User: The target is an RNA-binding protein: MVKPSGFLNEHLDEKVELLLKDGSTIEGTLIGYDDHMNLVLEDSEEKKKDKHRRIGTIVLRGNNVVTINPA

The starting antibody's heavy (HC) and light (LC) chains, each numbered sequentially, are: VH: EVQLQQSGPELVKPGASVKMSCKASGYDFTIGRIHWVKQKPGQGLEWIGYINPKKGRAKYNEKFKGKATLTSDKSSSTAYMELSSLASEDSAVYYCARSSSTSFRTYWGQGTLVTVSA VL: NIMMTQSPSSLAVSAGEKVTMSCKSSQSHSVDDVLLILLAWYQQKPGQSPKLLIYWPSKRDSGVPDRFTGSGSGTDFTLTISSVQAEDLAVYYCHQKQSLYTFGGGTKLEIK

Computed backbone of the complex, before any changes:
Amino acid sequence: MVKPSGFLNEHLDEKVELLLKDGSTIEGTLIGYDDHMNLVLEDSEEKKKDKHRRIGTIVLRGNNVVTINPA
Amino acid sequence: EVQLQQSGPELVKPGASVKMSCKASGYDFTIGRIHWVKQKPGQGLEWIGYINPKKGRAKYNEKFKGKATLTSDKSSSTAYMELSSLASEDSAVYYCARSSSTSFRTYWGQGTLVTVSA
Amino acid sequence: NIMMTQSPSSLAVSAGEKVTMSCKSSQSHSVDDVLLILLAWYQQKPGQSPKLLIYWPSKRDSGVPDRFTGSGSGTDFTLTISSVQAEDLAVYYCHQKQSLYTFGGGTKLEIK
Repeated sequence: MVKPSGFLNEHLDEKVELLLKDGSTIEGTLIGYDDHMNLVLEDSEEKKKDKHRRIGTIVLRGNNVVTINPA
Repeated sequence: EVQLQQSGPELVKPGASVKMSCKASGYDFTIGRIHWVKQKPGQGLEWIGYINPKKGRAKYNEKFKGKATLTSDKSSSTAYMELSSLASEDSAVYYCARSSSTSFRTYWGQGTLVTVSA
Repeated sequence: NIMMTQSPSSLAVSAGEKVTMSCKSSQSHSVDDVLLILLAWYQQKPGQSPKLLIYWPSKRDSGVPDRFTGSGSGTDFTLTISSVQAEDLAVYYCHQKQSLYTFGGGTKLEIK
């Protein structure tokens, strides 16, 4: 079994797409993470239904993340 | 164990260029960014830019575009900064720094003193 | 670009006193429950490289004494030293990574 940290480490400085529990998606460049799957994303955009906004650099709490995909 | 060893002090004339180095050890150099920071004597810290050694891509503070050029060499685990067209306002200590992607700790080099003197 | 403004520029206190210093961001980046400000506090003792104290406005780096507390949100952030020690003589910088990377001008702490 591949640990989630191995996947995240391989995608550092790369764009990822996150599906959140509320159904929104966030796309951004992965620049950091911790043991709890809290993620630091740079140049992030939030998409929620037909709404779209740039939200810059954020820390995303791991418990809100449903999926993480390479962008 | 993470260490950033910077090149020694430079005494240079106005109008010249200088290239300084930041040799990394104790981690995979291709993971994470190397940042460069300027500090004039008795003044605060000013971010210059970073380089991503994995892809060789750099990003610059607008104030330093045209002044600083960031490169890296994966085979020697070394990041470089070149400062061009040196003037007295470029006299400063220049730090390289690495942020850990998992702990968010920042590891700093010891600094490189650049003195621009006629 | 986000500008970081620190105040005061310097202060002097006696050992054991409480110190509070301020860092104000020119821009708030608040997005419901998913946004945290990537703000950090650095300590730079004379002749040394900067050292991380506080990140994610309030989380202490390992080995940082409990007397150091970070707080704030939105545009206003503070670093508090509850009982200043002689070894706390330093310049303290706030630093944000939210849009580019900018440092505040610093707060110089002196011990009387």

Model: All structures and binding effects here are computed, not measured.

User: Is combining HC Lys55 to Leu, LC Val31 to Thr and LC Val34 to Pro harmful or helpful? The original contacts are uncertain.

Model: Neither, apparently. Predicted binding is similar, and neither design docks reliably. The starting design remains the current lead.

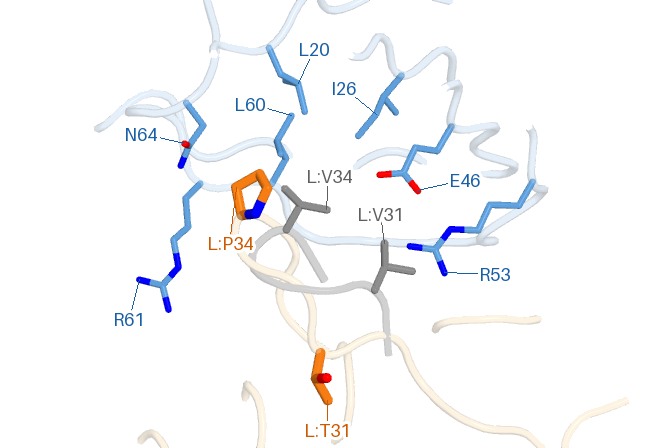
LC Val34 to Pro and Val31 to Thr (old side chains gray, new orange) appear with target Leu20, Leu60 and Arg61 (blue). Throughout, dashed lines are the polar contacts of just the one model drawn; some don't hold up in repeat predictions, and the text doesn't count them.

User: What happens to binding with HC Gly32 to Ile, HC Phe104 to Thr and LC Leu36 to Val?

Model: It likely goes down. With the docking still uncertain, no contact explains why.

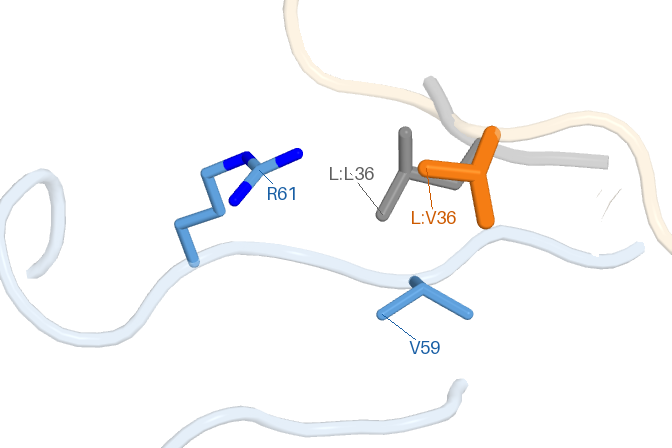
LC Leu36 to Val, with target Val59 and Arg61.

User: Evaluate HC Gly32 to Arg, HC Phe104 to His and LC Leu38 to Thr.

Model: Predicted affinity decreases, again without dependable contacts. Both weaker variants replace HC Gly32 and Phe104, so either might matter.

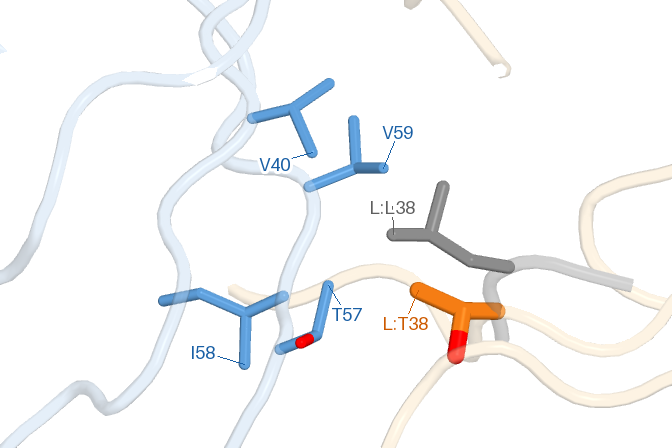
LC Leu38 to Thr, with target Thr57, Ile58 and Val59.

User: Is LC Val34 to Lys with LC Gln98 to Leu harmful or helpful?

Model: Helpful, the predictions say, and this becomes the current lead, now with a defined interface. Lys34 forms salt bridges with target Asp22 and Glu46, rests against Leu20, Leu60 and Asn64, and hydrogen-bonds backbone to backbone with Arg61. LC Leu98 grazes target Thr57. A long, positive side chain plausibly suits this greasy patch edged with acids, though neither mutation is tested alone.

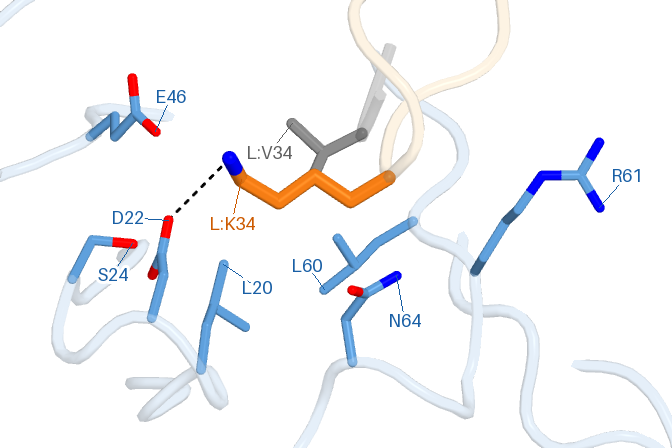
LC Val34 to Lys, with target Leu20, Asp22 and Glu46.

User: HC Tyr50 grazes target Glu42, HC Asn52 hydrogen-bonds to target Asp13, and LC Leu35 contacts target Ile58 and Leu60. What happens with Tyr50 to Phe, Asn52 to Thr and Leu35 to Ile?

Model: Binding likely stays put, so the current lead stands. Phe50 loses contact, Thr52 only brushes Asp13, and Ile35 keeps just Ile58. The lost contacts seem dispensable here.

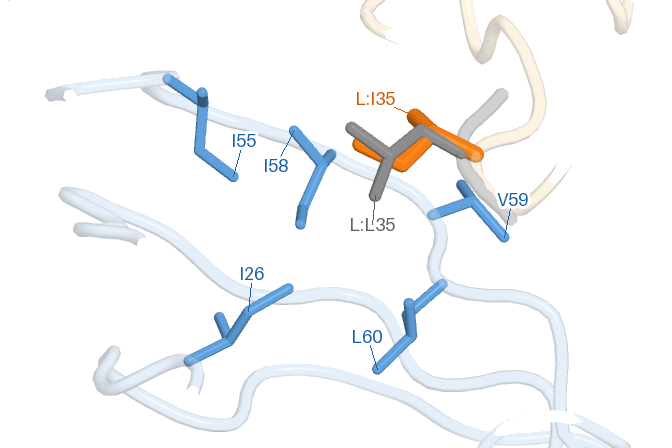
LC Leu35 to Ile, with target Ile58 and Leu60.

User: Evaluate LC Lys34 to Arg with LC Leu36 to Pro. Lys34 bridges the two acids; Leu36 contacts target Val59 and Arg61, sharing a backbone hydrogen bond with Val59.

Model: There is no discernible predicted effect, and neither is kept. Arg34 retains both salt bridges but loses its packing. Proline, lacking an amide hydrogen, gives up the Val59 bond, a loss that surprisingly doesn't show in the outcome.

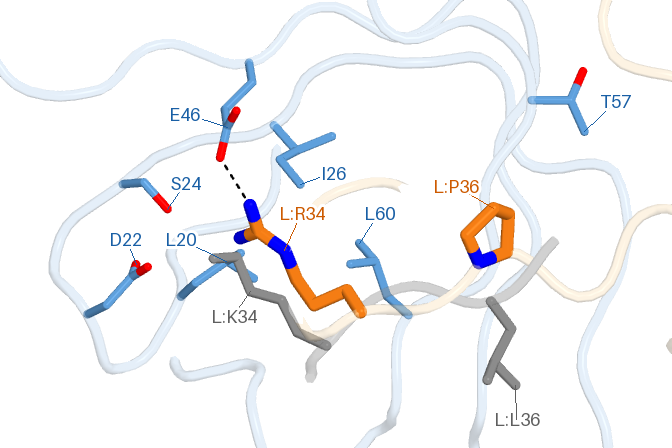
LC Lys34 to Arg and Leu36 to Pro, with target Asp22, Glu46 and Leu60.

User: Is HC Ile31 to Asp with LC Leu35 to Phe harmful or helpful? Ile31 skims target Asn9 and Leu12; Leu35 contacts target Ile58 and Leu60.

Model: Helpful in the model, and both enter the current lead. Asp31 only skims Leu12, while Phe35 adds target Ile26 and Ile55. The ring probably covers this hydrophobic cluster more fully.

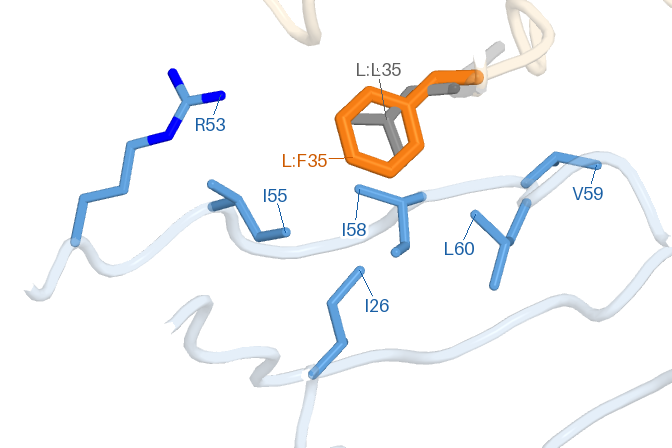
LC Leu35 to Phe, with target Ile26, Ile55, Ile58 and Leu60.

User: What happens with LC Lys34 to Arg, Ile37 to Glu and Lys97 to Met? Lys34 holds its salt bridges, Ile37 has no lasting contact, and Lys97 brushes target Thr57.

Model: Binding likely goes up, and all three join the current lead. Arg34 keeps both bridges and adds a hydrogen bond to target Ser24; Glu37 and Met97 add no contacts. HC Tyr50 gains a hydrogen bond to target Glu42, while HC Arg33 loses its salt bridges. Arginine's extra donors may help, but its earlier variant was neutral, so credit is uncertain.

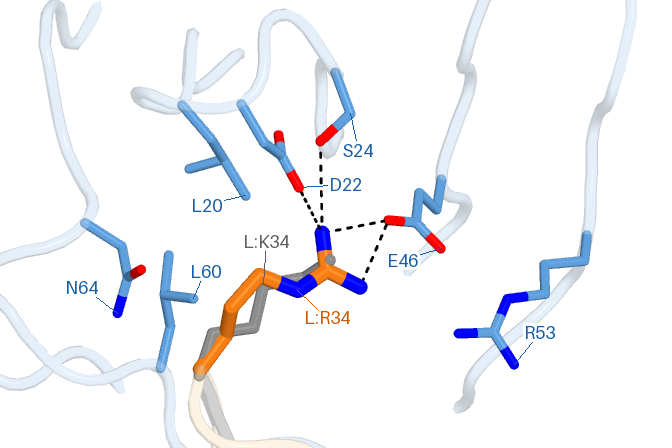
LC Lys34 to Arg, with target Asp22, Ser24 and Glu46.

User: Evaluate HC Ser101 to Tyr with LC His29 to Leu. Ser101 contacts target Leu12 and bonds backbone to backbone with Tyr33; His29 makes no stable contact.

Model: Predicted affinity decreases sharply. Tyr101 adds target Asp13 and Ile31, and Leu29 stays clear. HC Arg57 loses its salt bridge to target Glu42, but HC Arg33 gains one. These contacts don't explain the drop.

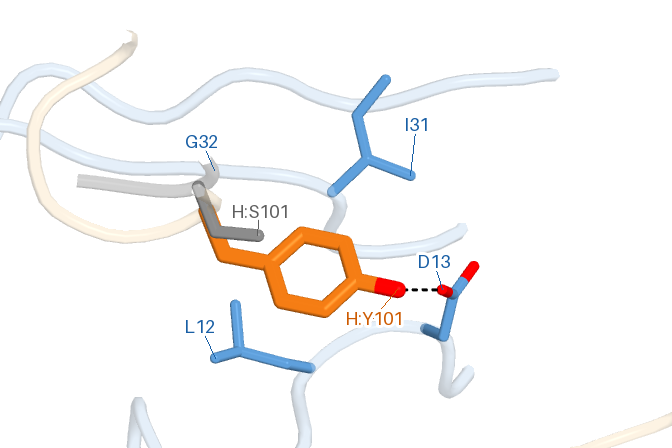
HC Ser101 to Tyr, with target Leu12, Asp13 and Ile31.

User: Is combining HC Lys54 to Arg, LC Val31 to Leu and LC Leu38 to Ser harmful or helpful? Lys54 skims target Asn9, Glu10 and Leu12, Val31 has no lasting contact, and Leu38 lies against target Val59.

Model: Helpful, by prediction, making this the current lead. Leu31 reaches target Ile55, while Arg54 stays peripheral and Ser38 only grazes Val59. Extra cover for the hydrophobic cluster may be the reason.

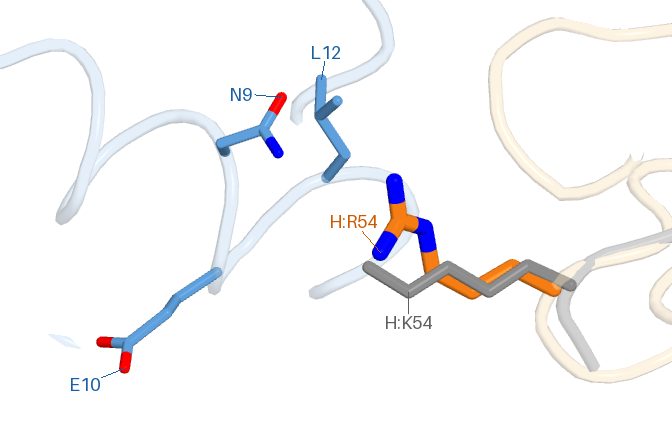
HC Lys54 to Arg, with target Asn9, Glu10 and Leu12.

User: What happens with HC Gly32 to His and HC Ser101 to Tyr? Gly32 makes no stable contact; Ser101 meets target Leu12 and Tyr33.

Model: Binding likely stays put, and neither is kept. His32 stays clear, while Tyr101 keeps the backbone bond and leans on Tyr33. Tyrosine's effect here seems to depend on the surrounding sequence.

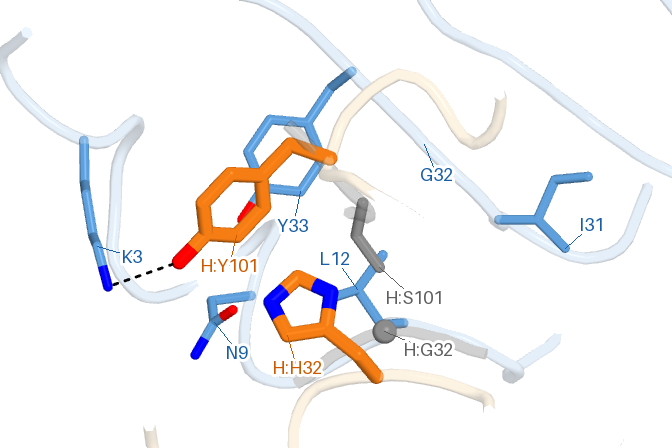
HC Ser101 to Tyr and Gly32 to His, with target Leu12 and Tyr33.

User: Evaluate HC Tyr50 to Pro with LC Leu36 to Ala. Tyr50 hydrogen-bonds to target Glu42; Leu36 contacts target Asn38, Val59 and Arg61.

Model: Predicted affinity decreases. Pro50 loses Glu42, as does LC Tyr101, and Ala36 keeps its backbone bond but loses Asn38. Earlier variants tolerated similar losses, so proline may be distorting the HC strand.

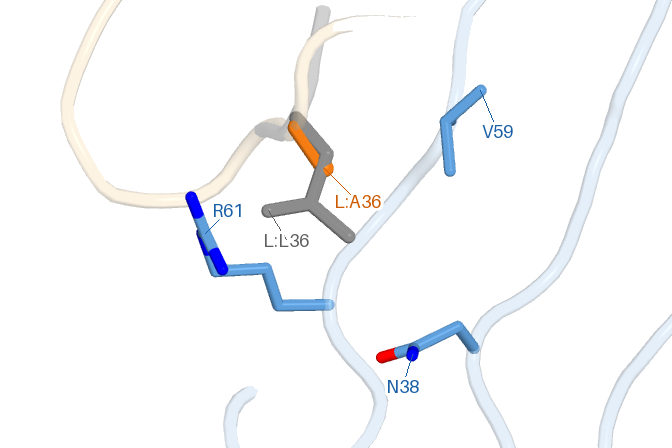
LC Leu36 to Ala, with target Asn38, Val59 and Arg61.

User: Is HC Arg33 to His with LC Ser38 to Leu harmful or helpful? Arg33 rests on target Ile31; Ser38 grazes target Val59.

Model: Neither, the model suggests, so the current lead stands. His33 adds a hydrogen bond to target Asp13, and Leu38 contacts target Thr57, Ile58 and Val59. HC Asn52 and Arg57 lose Asp13, perhaps offsetting those gains.

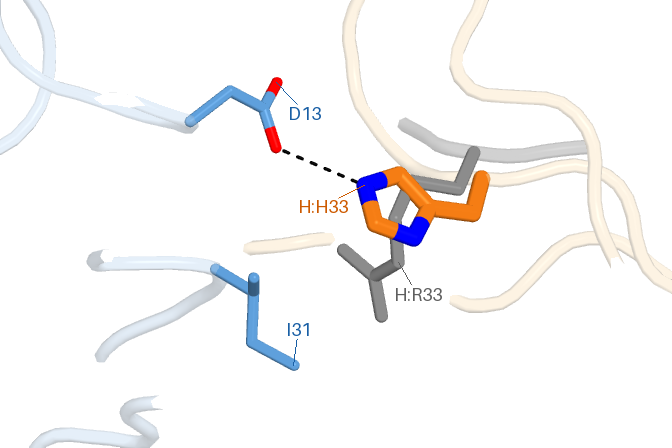
HC Arg33 to His, with target Asp13 and Ile31.

User: What happens with HC Arg54 to Tyr, HC Ser101 to His and LC Phe35 to Tyr? Arg54 skims target Asn9 and Leu12, Ser101 meets target Leu12 and Tyr33, and Phe35 covers target Ile26, Ile58 and Leu60.

Model: Binding likely goes down steeply. Tyr54 only brushes Asn9, His101 keeps serine's contacts, and Tyr35 adds Ile55. A hydroxyl among greasy side chains could be costly, but the contacts reveal no clear cause.

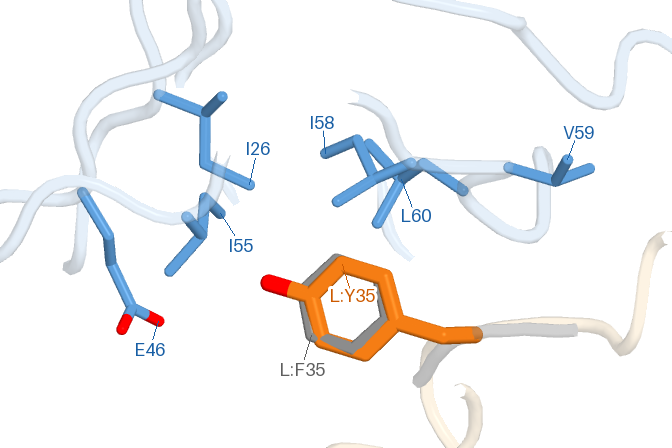
LC Phe35 to Tyr, with target Ile26, Ile55, Ile58 and Leu60.

User: Evaluate HC Ser101 to Trp with LC Phe35 to Asp, from those same starting contacts.

Model: Predicted affinity decreases greatly. Trp101 adds target Ile31. Asp35 gains a backbone hydrogen bond to target Arg61 but loses Ile26 and Leu60. A charge probably suits that hydrophobic cluster poorly, though tryptophan may share the blame.

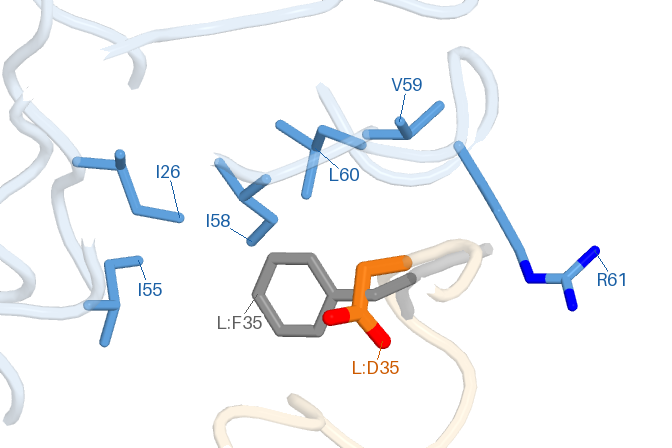
LC Phe35 to Asp, with target Ile26, Ile58 and Leu60.

User: Is combining HC Arg57 to Asn, HC Thr102 to Leu and LC Leu36 to Glu harmful or helpful? Arg57 forms salt bridges with target Asp13 and Glu42, Thr102 touches target Tyr33, and Leu36 contacts target Asn38, Val59 and Arg61.

Model: Harmful, in the predictions. Asn57 loses contact, Leu102 keeps Tyr33, and Glu36 trades Asn38 for a salt bridge with Arg61. Removing a positive charge beside two acids may outweigh that gain.

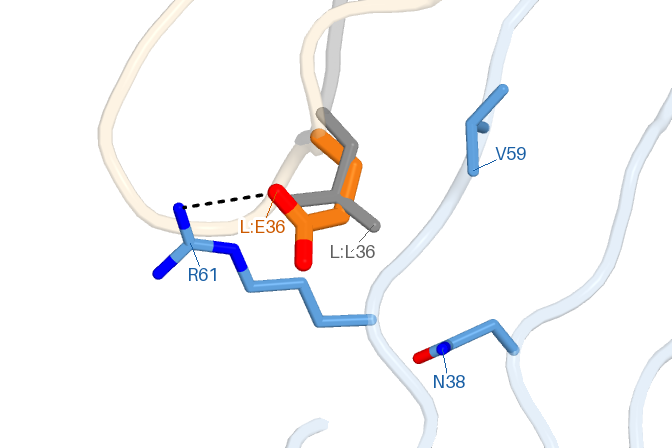
LC Leu36 to Glu, with target Asn38, Val59 and Arg61.

User: Which design is best overall, and what does this target want?

Model: The current lead, predicted to bind far better than the start, carries HC Asp31 and Arg54 with LC Leu31, Arg34, Phe35, Glu37, Ser38, Met97 and Leu98: VH: EVQLQQSGPELVKPGASVKMSCKASGYDFTDGRIHWVKQKPGQGLEWIGYINPRKGRAKYNEKFKGKATLTSDKSSSTAYMELSSLASEDSAVYYCARSSSTSFRTYWGQGTLVTVSA VL: NIMMTQSPSSLAVSAGEKVTMSCKSSQSHSLDDRFLESLAWYQQKPGQSPKLLIYWPSKRDSGVPDRFTGSGSGTDFTLTISSVQAEDLAVYYCHQMLSLYTFGGGTKLEIK

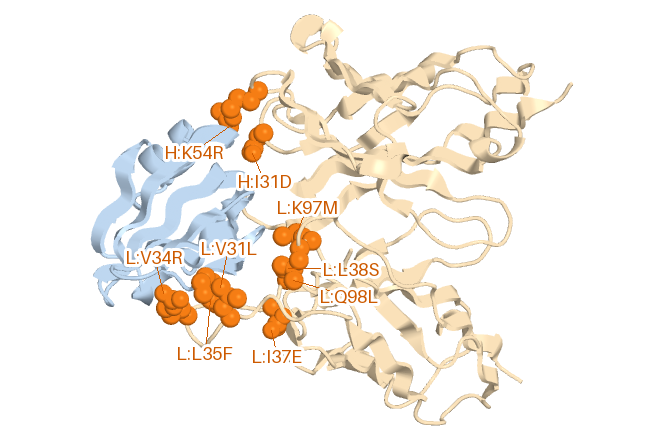
The final complex, with the target pale blue, the binder pale orange and mutated side chains as orange spheres.

Model: The predictions favor a first LC loop combining charge, hydrophobic packing and backbone pairing. LC position 34 suits a long, positive side chain reaching target Asp22 and Glu46. LC Phe35 and Leu31 cover target Ile26, Ile55, Ile58 and Leu60, while LC Leu36 pairs with the backbone of target Val59.

On the HC side, Lys55, Arg57 and Lys59 meet target Asp13, Glu14, Glu42 and Asp43, and Tyr50 hydrogen-bonds to Glu42. Small HC Ser101 pairs with the backbone of target Tyr33, and aromatic HC Phe104 lies across target Gly32, Tyr33, Asp34 and Val40.

Because mutations come in groups, the cautions are inferences. The predictions discourage polar groups at LC 35, proline at HC 50, and losing HC Arg57 or Phe104. Bulky rings at HC 101 accompany steep predicted losses or, at best, no gain.